Designing a nanobody against bacterial DNA topoisomerase I

The target, bacterial DNA topoisomerase I (possibly a single domain of it): MIKMGRYGKFMACSNFPDCRNTKAIVKSIGVTCPKCKEGEVVERKSKKNRIFYGCSKYPECDFISWDKPIGRDCPKCDHFLVENKKGKTTQVVCSNCDYKEEAQK

The starting nanobody, numbered sequentially along the chain: QVQLQESGGGLVQAGGSLRLSCVASGRIDDDNDMVWFRQAPGKERKFVAAILGERLRYAESVKGRFTISRDNAKNTVHLQMNSLKPEDTAVYYCHSLDFDSLTFYWGKGTQVTVSS

A model of the two together, with the target as the first chain:
Amino acid sequence: MIKMGRYGKFMACSNFPDCRNTKAIVKSIGVTCPKCKEGEVVERKSKKNRIFYGCSKYPECDFISWDKPIGRDCPKCDHFLVENKKGKTTQVVCSNCDYKEEAQK
Amino acid sequence: QVQLQESGGGLVQAGGSLRLSCVASGRIDDDNDMVWFRQAPGKERKFVAAILGERLRYAESVKGRFTISRDNAKNTVHLQMNSLKPEDTAVYYCHSLDFDSLTFYWGKGTQVTVSS
């Protein structure tokens, strides 16, 4: 059975055909690509082990971001919203402008 | 700072071949993505071929005719274009994504013109 964690794609594998295969799953975060609206946002790693986010349809779609998109657009400028995790707090902020939302947790 | 320089374009008759090269000035690691795009006049830029890590991808319109390859010793990517058709006429651009800076690099392009 394949189960992705709480922050990415969640899959429950059936017994058919073979549920013991635990590889080859794209590391989707469960968010539609903000640029093309067709692909999924996937997590990738730089060679310095820093996480970044890109479109599953690259290179046809060149969406890329250091920050994790949340699946909503900014109400002020139409750019996408991201998580901003600094220290112990998480904010939702715009990827382009100074819009931000209050921290929830 | 990385710069990409394409070469090898030109005028060729249909059915002919060309070999494009893209030389990177500056540091590009072996695992960066390297991509060829093309743009015909008045059209959108379109994907042609890519090296994505160890995987190769081709646009359907060029499969079997074009081959992308990398020469890491020379920091160079090639596009071998065989059985060229007039619809392959375009400016061909080299494109790379640098994973360390999340920066896209584009060359200035090289013109390929295929006459019927």

All structures and binding changes here are computed predictions, not laboratory measurements.

The first candidate makes the replacements R57Y and D100H. The binder's Arg57, in CDR2, hydrogen-bonds to the backbone of target Tyr58 and forms a salt bridge with target Glu60, while Asp100, in CDR3, rests against target Lys48. How does this variant bind compared with the starting design? It is predicted to bind far more weakly, so the starting design remains the incumbent. No reliable pose emerges. Both replacements remove a charge that complements its target neighbour, and either could be responsible.

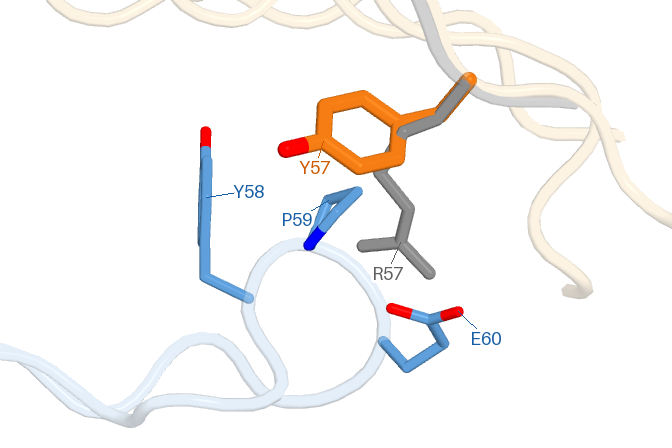
R57Y near target Tyr58, Pro59 and Glu60, with the variant laid onto the earlier pose; in close-ups the old side chain is gray, the new one orange and the target blue. Dashes in these pictures mark polar contacts in a single prediction; only those that persist from model to model count as bonds in the text.

The binder's Val35, in CDR1, lies against target Tyr58 and Pro59, and Leu97, in CDR3, against target Ile64. Could V35L with L97W cost the binder some of its grip? No, the predicted grip stays about as before, and neither is kept. Leu35 only grazes its neighbours, while Trp97 still meets Ile64. The pose shifts, trading contacts such as binder Asp33's salt bridge to target Arg44 for others around Tyr58 and Pro59, and the exchange seems to even out.

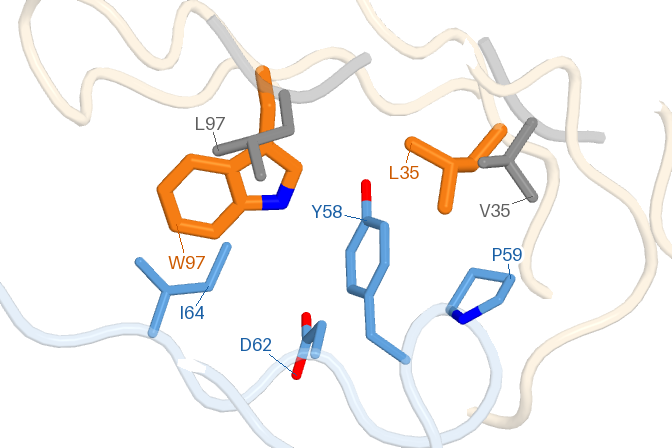
L97W and V35L with target Tyr58, Pro59, Asp62 and Ile64.

The binder's Asp33, in CDR1, pairs with target Arg44 and leans on target Tyr58, while Arg57 holds the target's Tyr58 backbone and Glu60. What happens to binding with D33L and R57Y? It likely falls a long way, and the incumbent stays. The model cannot place the binder with confidence. Suspicion falls on R57Y, shared with the first candidate, but it is never tested alone, and Leu33 also gives up a salt bridge.

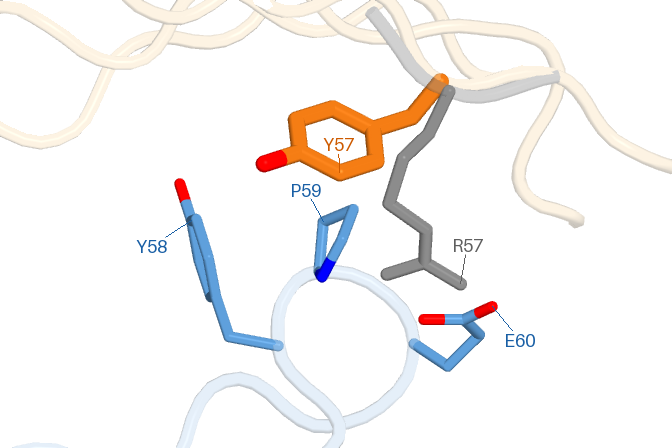
R57Y, laid onto the earlier pose, with target Tyr58, Pro59 and Glu60.

The binder's Phe99, in CDR3, sits against target Ser46 and Phe52. Does F99L make this a better binder? Yes, by prediction it does, and this candidate becomes the incumbent. Leu99 keeps only Phe52, the pose shifts, and binder Leu102 leaves target Ser65. A smaller, flexible hydrophobic side chain may let the loop settle more comfortably against the target's strands.

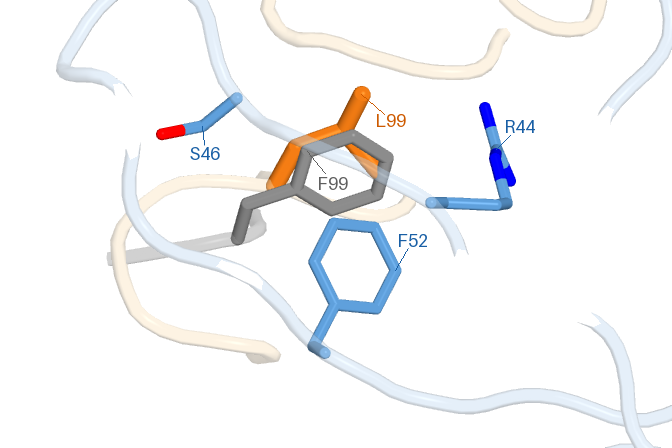
F99L with target Arg44, Ser46 and Phe52, the old binder laid onto the new pose.

In the new pose, the binder's Arg55, in CDR2, touches target Ala24, and Phe104, in CDR3, lies on target Tyr58, Asp62 and Ile64. Which direction does binding move with R55K and F104Y? Sharply downward in the prediction, so both are dropped. Lys55 finds no lasting partner. Tyr104 hydrogen-bonds to the Asp62 backbone and keeps Ile64, but both it and binder Leu97 lose Tyr58. Poorer cover of that ring may be the cost, though the two replacements cannot be separated.

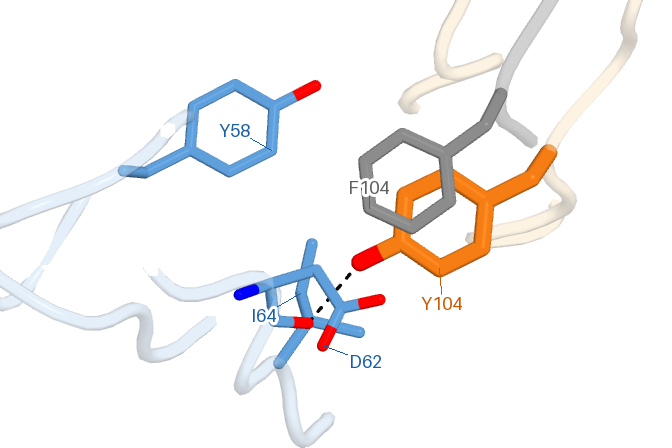
F104Y with target Tyr58, Asp62 and Ile64.

The binder's Leu102, in CDR3, nestles among target Phe52, Ile64 and Trp66. Suppose someone swapped in L102W: would that be an upgrade? No, it is a large predicted downgrade, and leucine stays. The complex has no dependable pose. Tryptophan is hydrophobic too, so its bulky, rigid ring system is the likely obstacle in this patch.

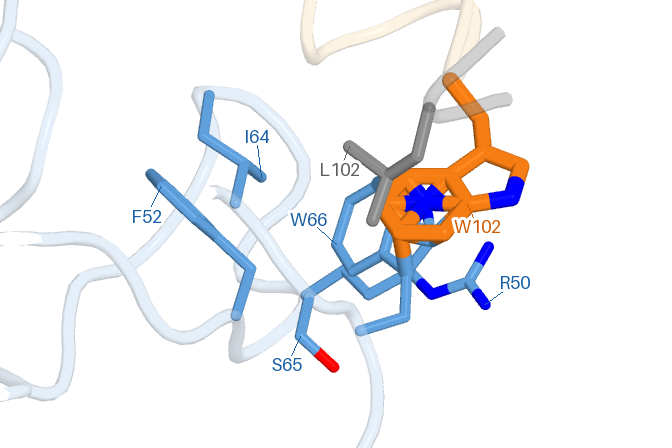
L102W with target Arg50, Phe52, Ile64, Ser65 and Trp66.

The binder's Glu54, in CDR2, has no steady contact with the target. How does the E54D variant bind compared with the incumbent? It is expected to bind about equally well and is not adopted. Asp54 also stays clear of the target, and binder Val35 slips off target Tyr58. Shortening an unengaged side chain while keeping its charge appears to matter little.

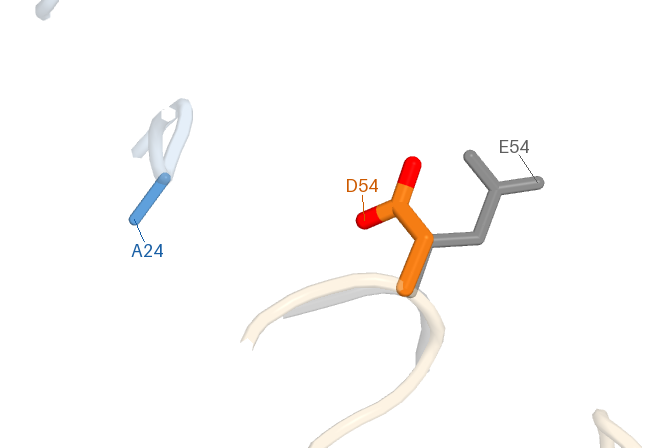
E54D with target Ala24.

The binder's Asp31, in CDR1, touches target Lys47 and hydrogen-bonds to its backbone, while Leu102 occupies the patch of target Phe52, Ile64 and Trp66. Could D31Y with L102Y loosen the grip? Yes, the modelled grip loosens greatly, and the incumbent stands. No trustworthy pose is found. Losing an acid beside Lys47 could hurt, as could another aromatic ring at position 102.

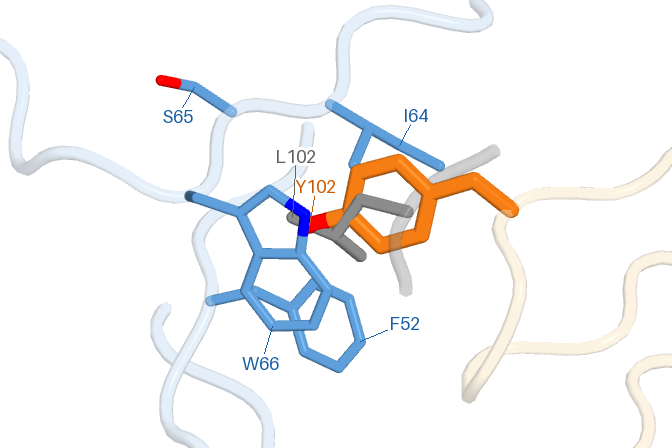
L102Y with target Phe52, Ile64, Ser65 and Trp66.

The binder's Asp30, in CDR1, forms a salt bridge with target Lys47, and Phe104 covers target Tyr58, Asp62 and Ile64. What happens to binding with D30E and F104I? It likely drops steeply, so neither is retained. The binder's placement becomes uncertain. Glutamate keeps the charge but changes its reach, and branched isoleucine may fit poorly where a flat ring lay.

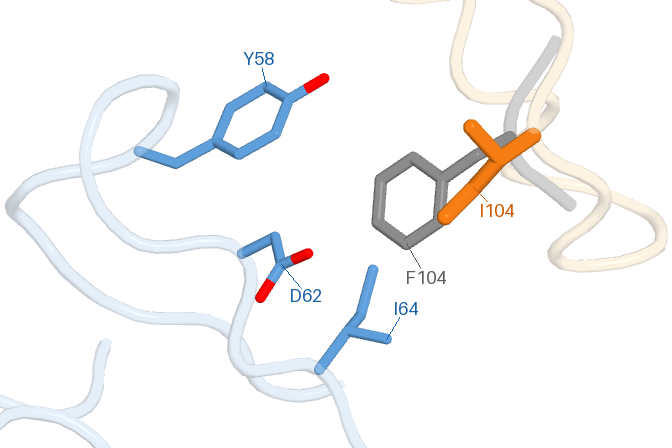
F104I, laid onto the earlier pose, with target Tyr58, Asp62 and Ile64.

Does R55Y, at the binder arginine that touches target Ala24, make a better binder? No, the prediction is much the same, and Arg55 stays. Tyr55 rests on Ala24 and also reaches target Ile25. This peripheral contact apparently adds little, and the positive charge here seems dispensable.

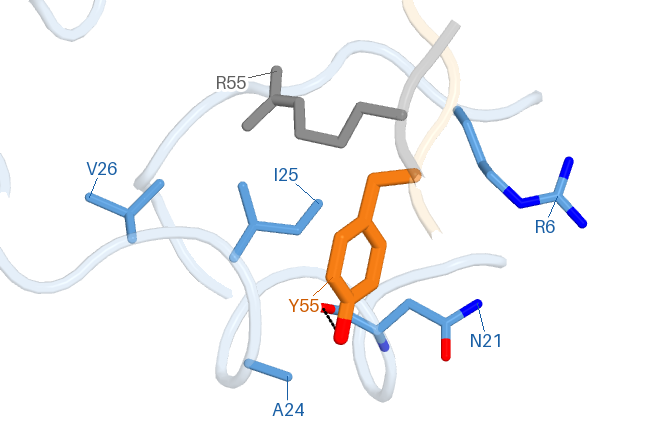
R55Y with target Arg6, Asn21, Ala24, Ile25 and Val26.

Another candidate pairs D30E with F104L, altering binder Asp30's salt bridge to target Lys47 and Phe104's seat on target Tyr58, Asp62 and Ile64. Which way does binding move? Far downward, the model predicts, leaving the incumbent in place. Again no pose is convincing. Leucine fares no better than isoleucine, but both come with D30E, so the fault could lie at either position.

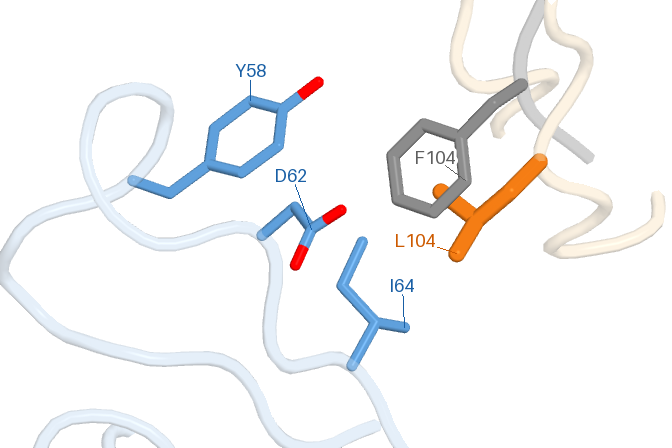
F104L with target Tyr58, Asp62 and Ile64.

Suppose someone swapped in D30W and R55Q, where binder Asp30 pairs with target Lys47 and Arg55 touches target Ala24. Would that be an upgrade? No, it is a predicted downgrade and is set aside. Neither new residue holds the target, binder Asp31 loses its bond to the Lys47 backbone, and Val35 leaves target Tyr58. Since position 55 tolerates tyrosine, the weakened hold on Lys47 is a plausible cause, though unproven.

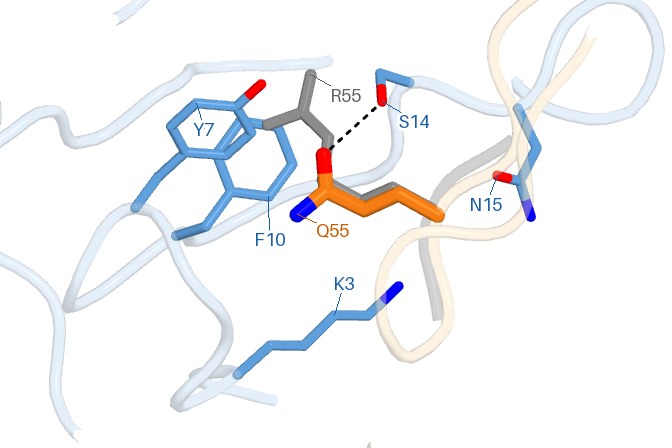
R55Q with target Lys3, Tyr7, Phe10, Ser14 and Asn15, the old binder laid onto the new pose.

In the binder's CDR3, Ser101 just brushes target Trp66, and Phe104 lies on target Tyr58, Asp62 and Ile64. How does the variant with S101R and F104K bind compared with the incumbent? It is predicted to bind more tightly and takes over. Lys104 stays against Asp62 and Ile64, adding a salt bridge and a backbone hydrogen bond to Asp62. As the pose shifts, binder Asp31 pairs with target Lys47, Asp33 trades target Arg44 for a hydrogen bond to Tyr58, and Leu52 meets target Pro59.

Lysine offers both a hydrophobic stem and a charge for Asp62, which the other residues tried at 104 lack. That may outweigh the like charges now close together, Lys104 near target Lys35 and Arg101 near target Lys48, although neither replacement is tested alone.

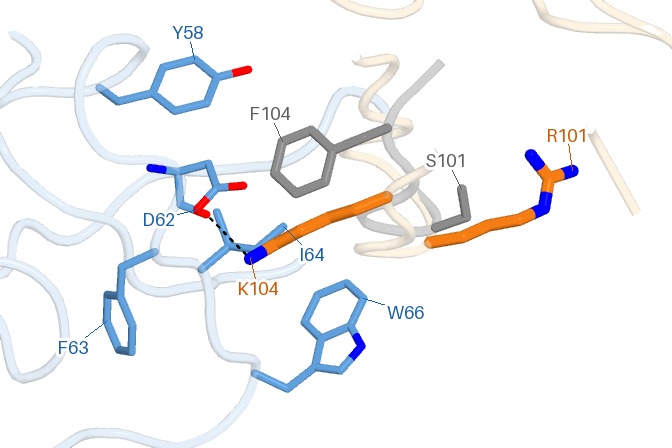
F104K and S101R with target Tyr58, Asp62, Phe63, Ile64 and Trp66.

Neither the binder's Glu54, in CDR2, nor its Thr103, in CDR3, steadily touches the target. Could E54T with T103E cost some grip? No, the computed grip tightens, and both are carried into the new incumbent. Thr54 and Glu103 make no steady contact either, so the contacts do not explain the gain.

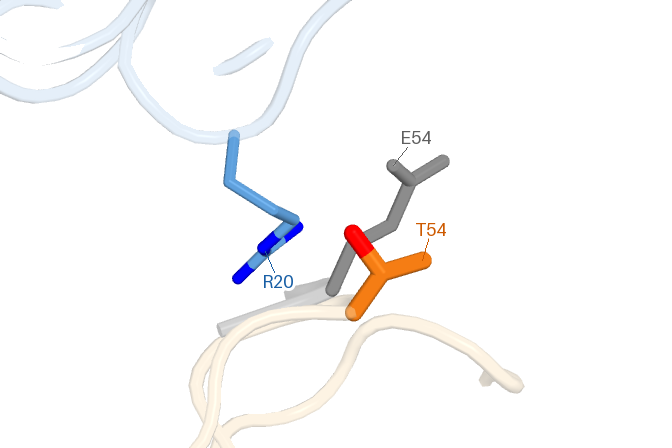
E54T with target Arg20, the old binder laid onto the new pose.

The binder's Asp100 now hydrogen-bonds to target Ser46 and the backbones of Lys47 and Lys48, rests on both lysines, and forms a salt bridge with Lys47. What happens to binding with D100S? It likely stays put, and the incumbent keeps aspartate. Ser100 gives up that whole network and merely skims target Trp66. The contacts do not account for this tolerance, a reminder that a well-connected residue need not be essential.

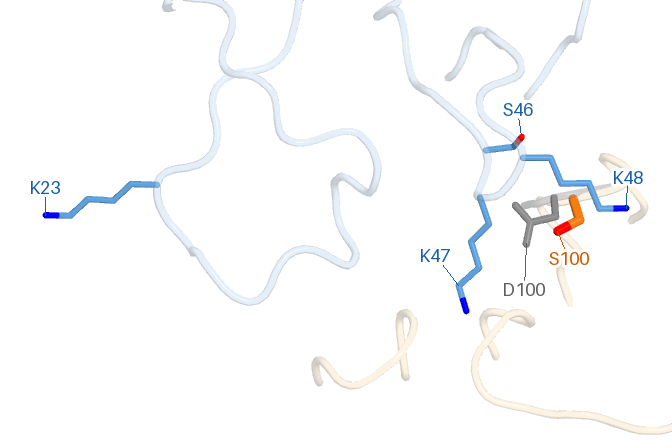
D100S with target Lys23, Ser46, Lys47 and Lys48.

The binder's Leu99 now fits against target Phe52, Tyr58 and Ile64. Does L99Y make a better binder? No, a worse one by prediction, so leucine remains. Tyr99 keeps Phe52 and hydrogen-bonds to Tyr58 but leaves Ile64, and binder Asp100 loses its salt bridge to target Lys47. As with the original phenylalanine, a ring seems to suit this site less well than leucine.

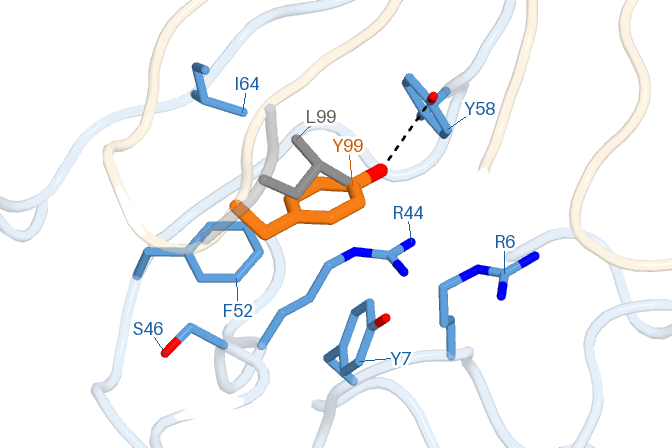
L99Y with target Arg6, Tyr7, Arg44, Ser46, Phe52, Tyr58 and Ile64.

The binder's Val35 now only grazes target Pro59, while Leu99 spans target Phe52, Tyr58 and Ile64. Which direction does binding move with V35L and L99R? The prediction points downward, and both are discarded. Leu35 makes only faint contact, and Arg99 keeps just Phe52. Because V35L was tolerated earlier alongside L97W, putting a charge into this hydrophobic site is the likelier cause.

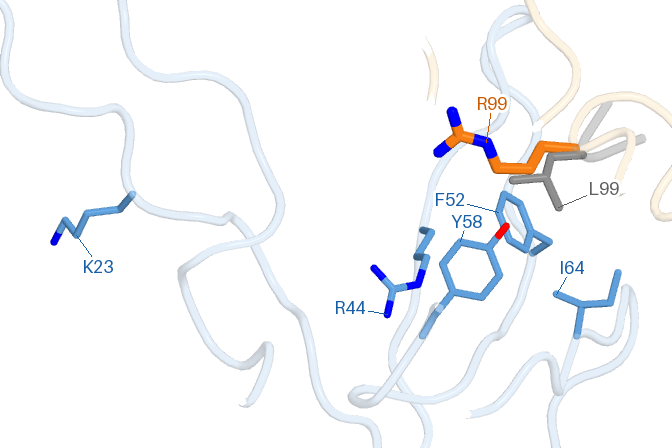
L99R with target Lys23, Arg44, Phe52, Tyr58 and Ile64.

The binder's Ala50, in CDR2, sits against target Pro59. Suppose someone swapped in A50I: would binding benefit? No, the model predicts a major downgrade, and alanine stays. Ile50 touches Tyr58 as well as Pro59, but binder Leu52 loses Pro59, Leu99 loses target Ile64, and Asp100 loses its bond to the target's Lys48 backbone. The added bulk probably wedges the surfaces out of alignment.

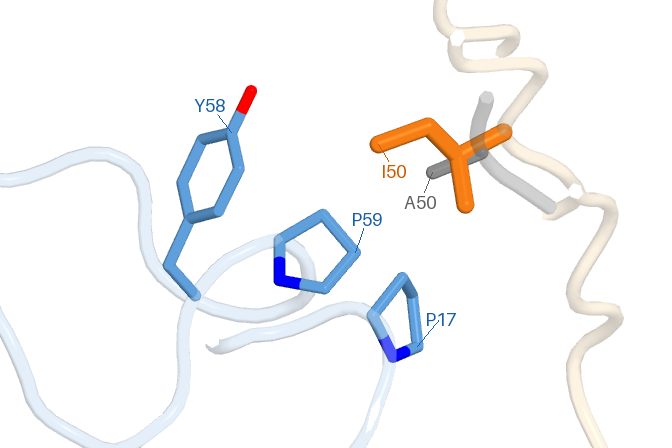
A50I with target Pro17, Tyr58 and Pro59.

The binder's Leu99 contacts target Phe52, Tyr58 and Ile64, and Leu102 contacts target Phe52, Ile64, Ser65 and Trp66. How does the variant with L99V and L102Y compare with the incumbent? It is expected to bind more weakly and is not kept. Val99 touches target Ser46 and Phe52 but loses Tyr58 and Ile64. Tyr102 hydrogen-bonds to the Ile64 backbone yet leaves Phe52, while binder Asp100 lets go of target Lys47 and Lys104 of Ile64. Tyrosine can thus be accommodated at 102, but this pair seems to fill the hydrophobic patch less well than the leucines.

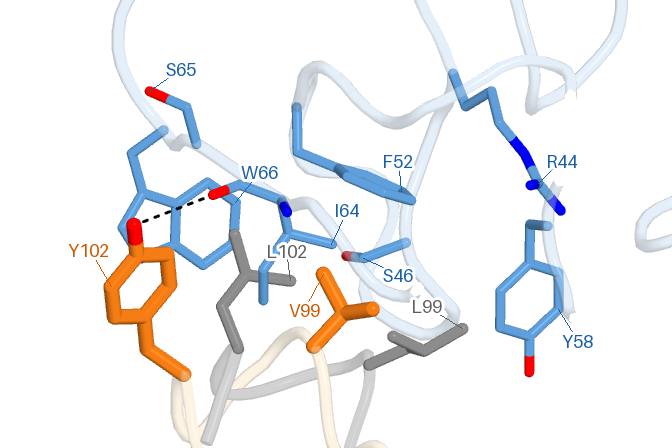
L99V and L102Y with target Arg44, Ser46, Phe52, Tyr58, Ile64, Ser65 and Trp66.

The best design overall carries E54T, F99L, S101R, T103E and F104K. It is predicted to bind far better than the start, with a confidently modelled interface.

Its sequence: QVQLQESGGGLVQAGGSLRLSCVASGRIDDDNDMVWFRQAPGKERKFVAAILGTRLRYAESVKGRFTISRDNAKNTVHLQMNSLKPEDTAVYYCHSLDLDRLEKYWGKGTQVTVSS

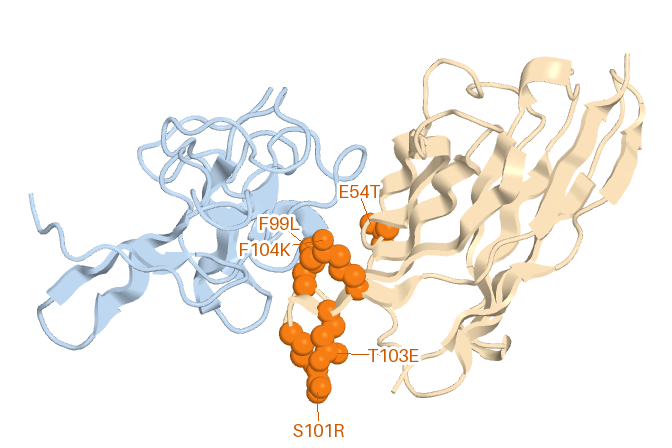
The whole final complex, with the target pale blue, the binder pale orange and side chains that differ from the start as orange spheres.

The predictions favor a binder that covers the target's Phe52, Tyr58, Ile64 and Trp66 with medium-sized aliphatic side chains, above all leucines at CDR3 positions 99 and 102, supported by Leu97. Target Pro59 is best met by a small residue at binder position 50, flanked by Leu52 and framework Phe47.

Around this core, the favored design places Lys104 and His95 against target Asp62, Asp33 against target Tyr58, and Asp31 and Asp100 against target Lys47, although serine serves about as well at 100. Binder positions 54 and 55 tolerate some variation.

The predictions argue against aromatic rings at 99, tryptophan at 102 and isoleucine at 50. More tentatively, because these changes come only in pairs, they discourage arginine or valine at 99, tyrosine at 102, uncharged substitutes for Phe104, and replacing the binder's Asp30, Asp31, Asp33 or Arg57.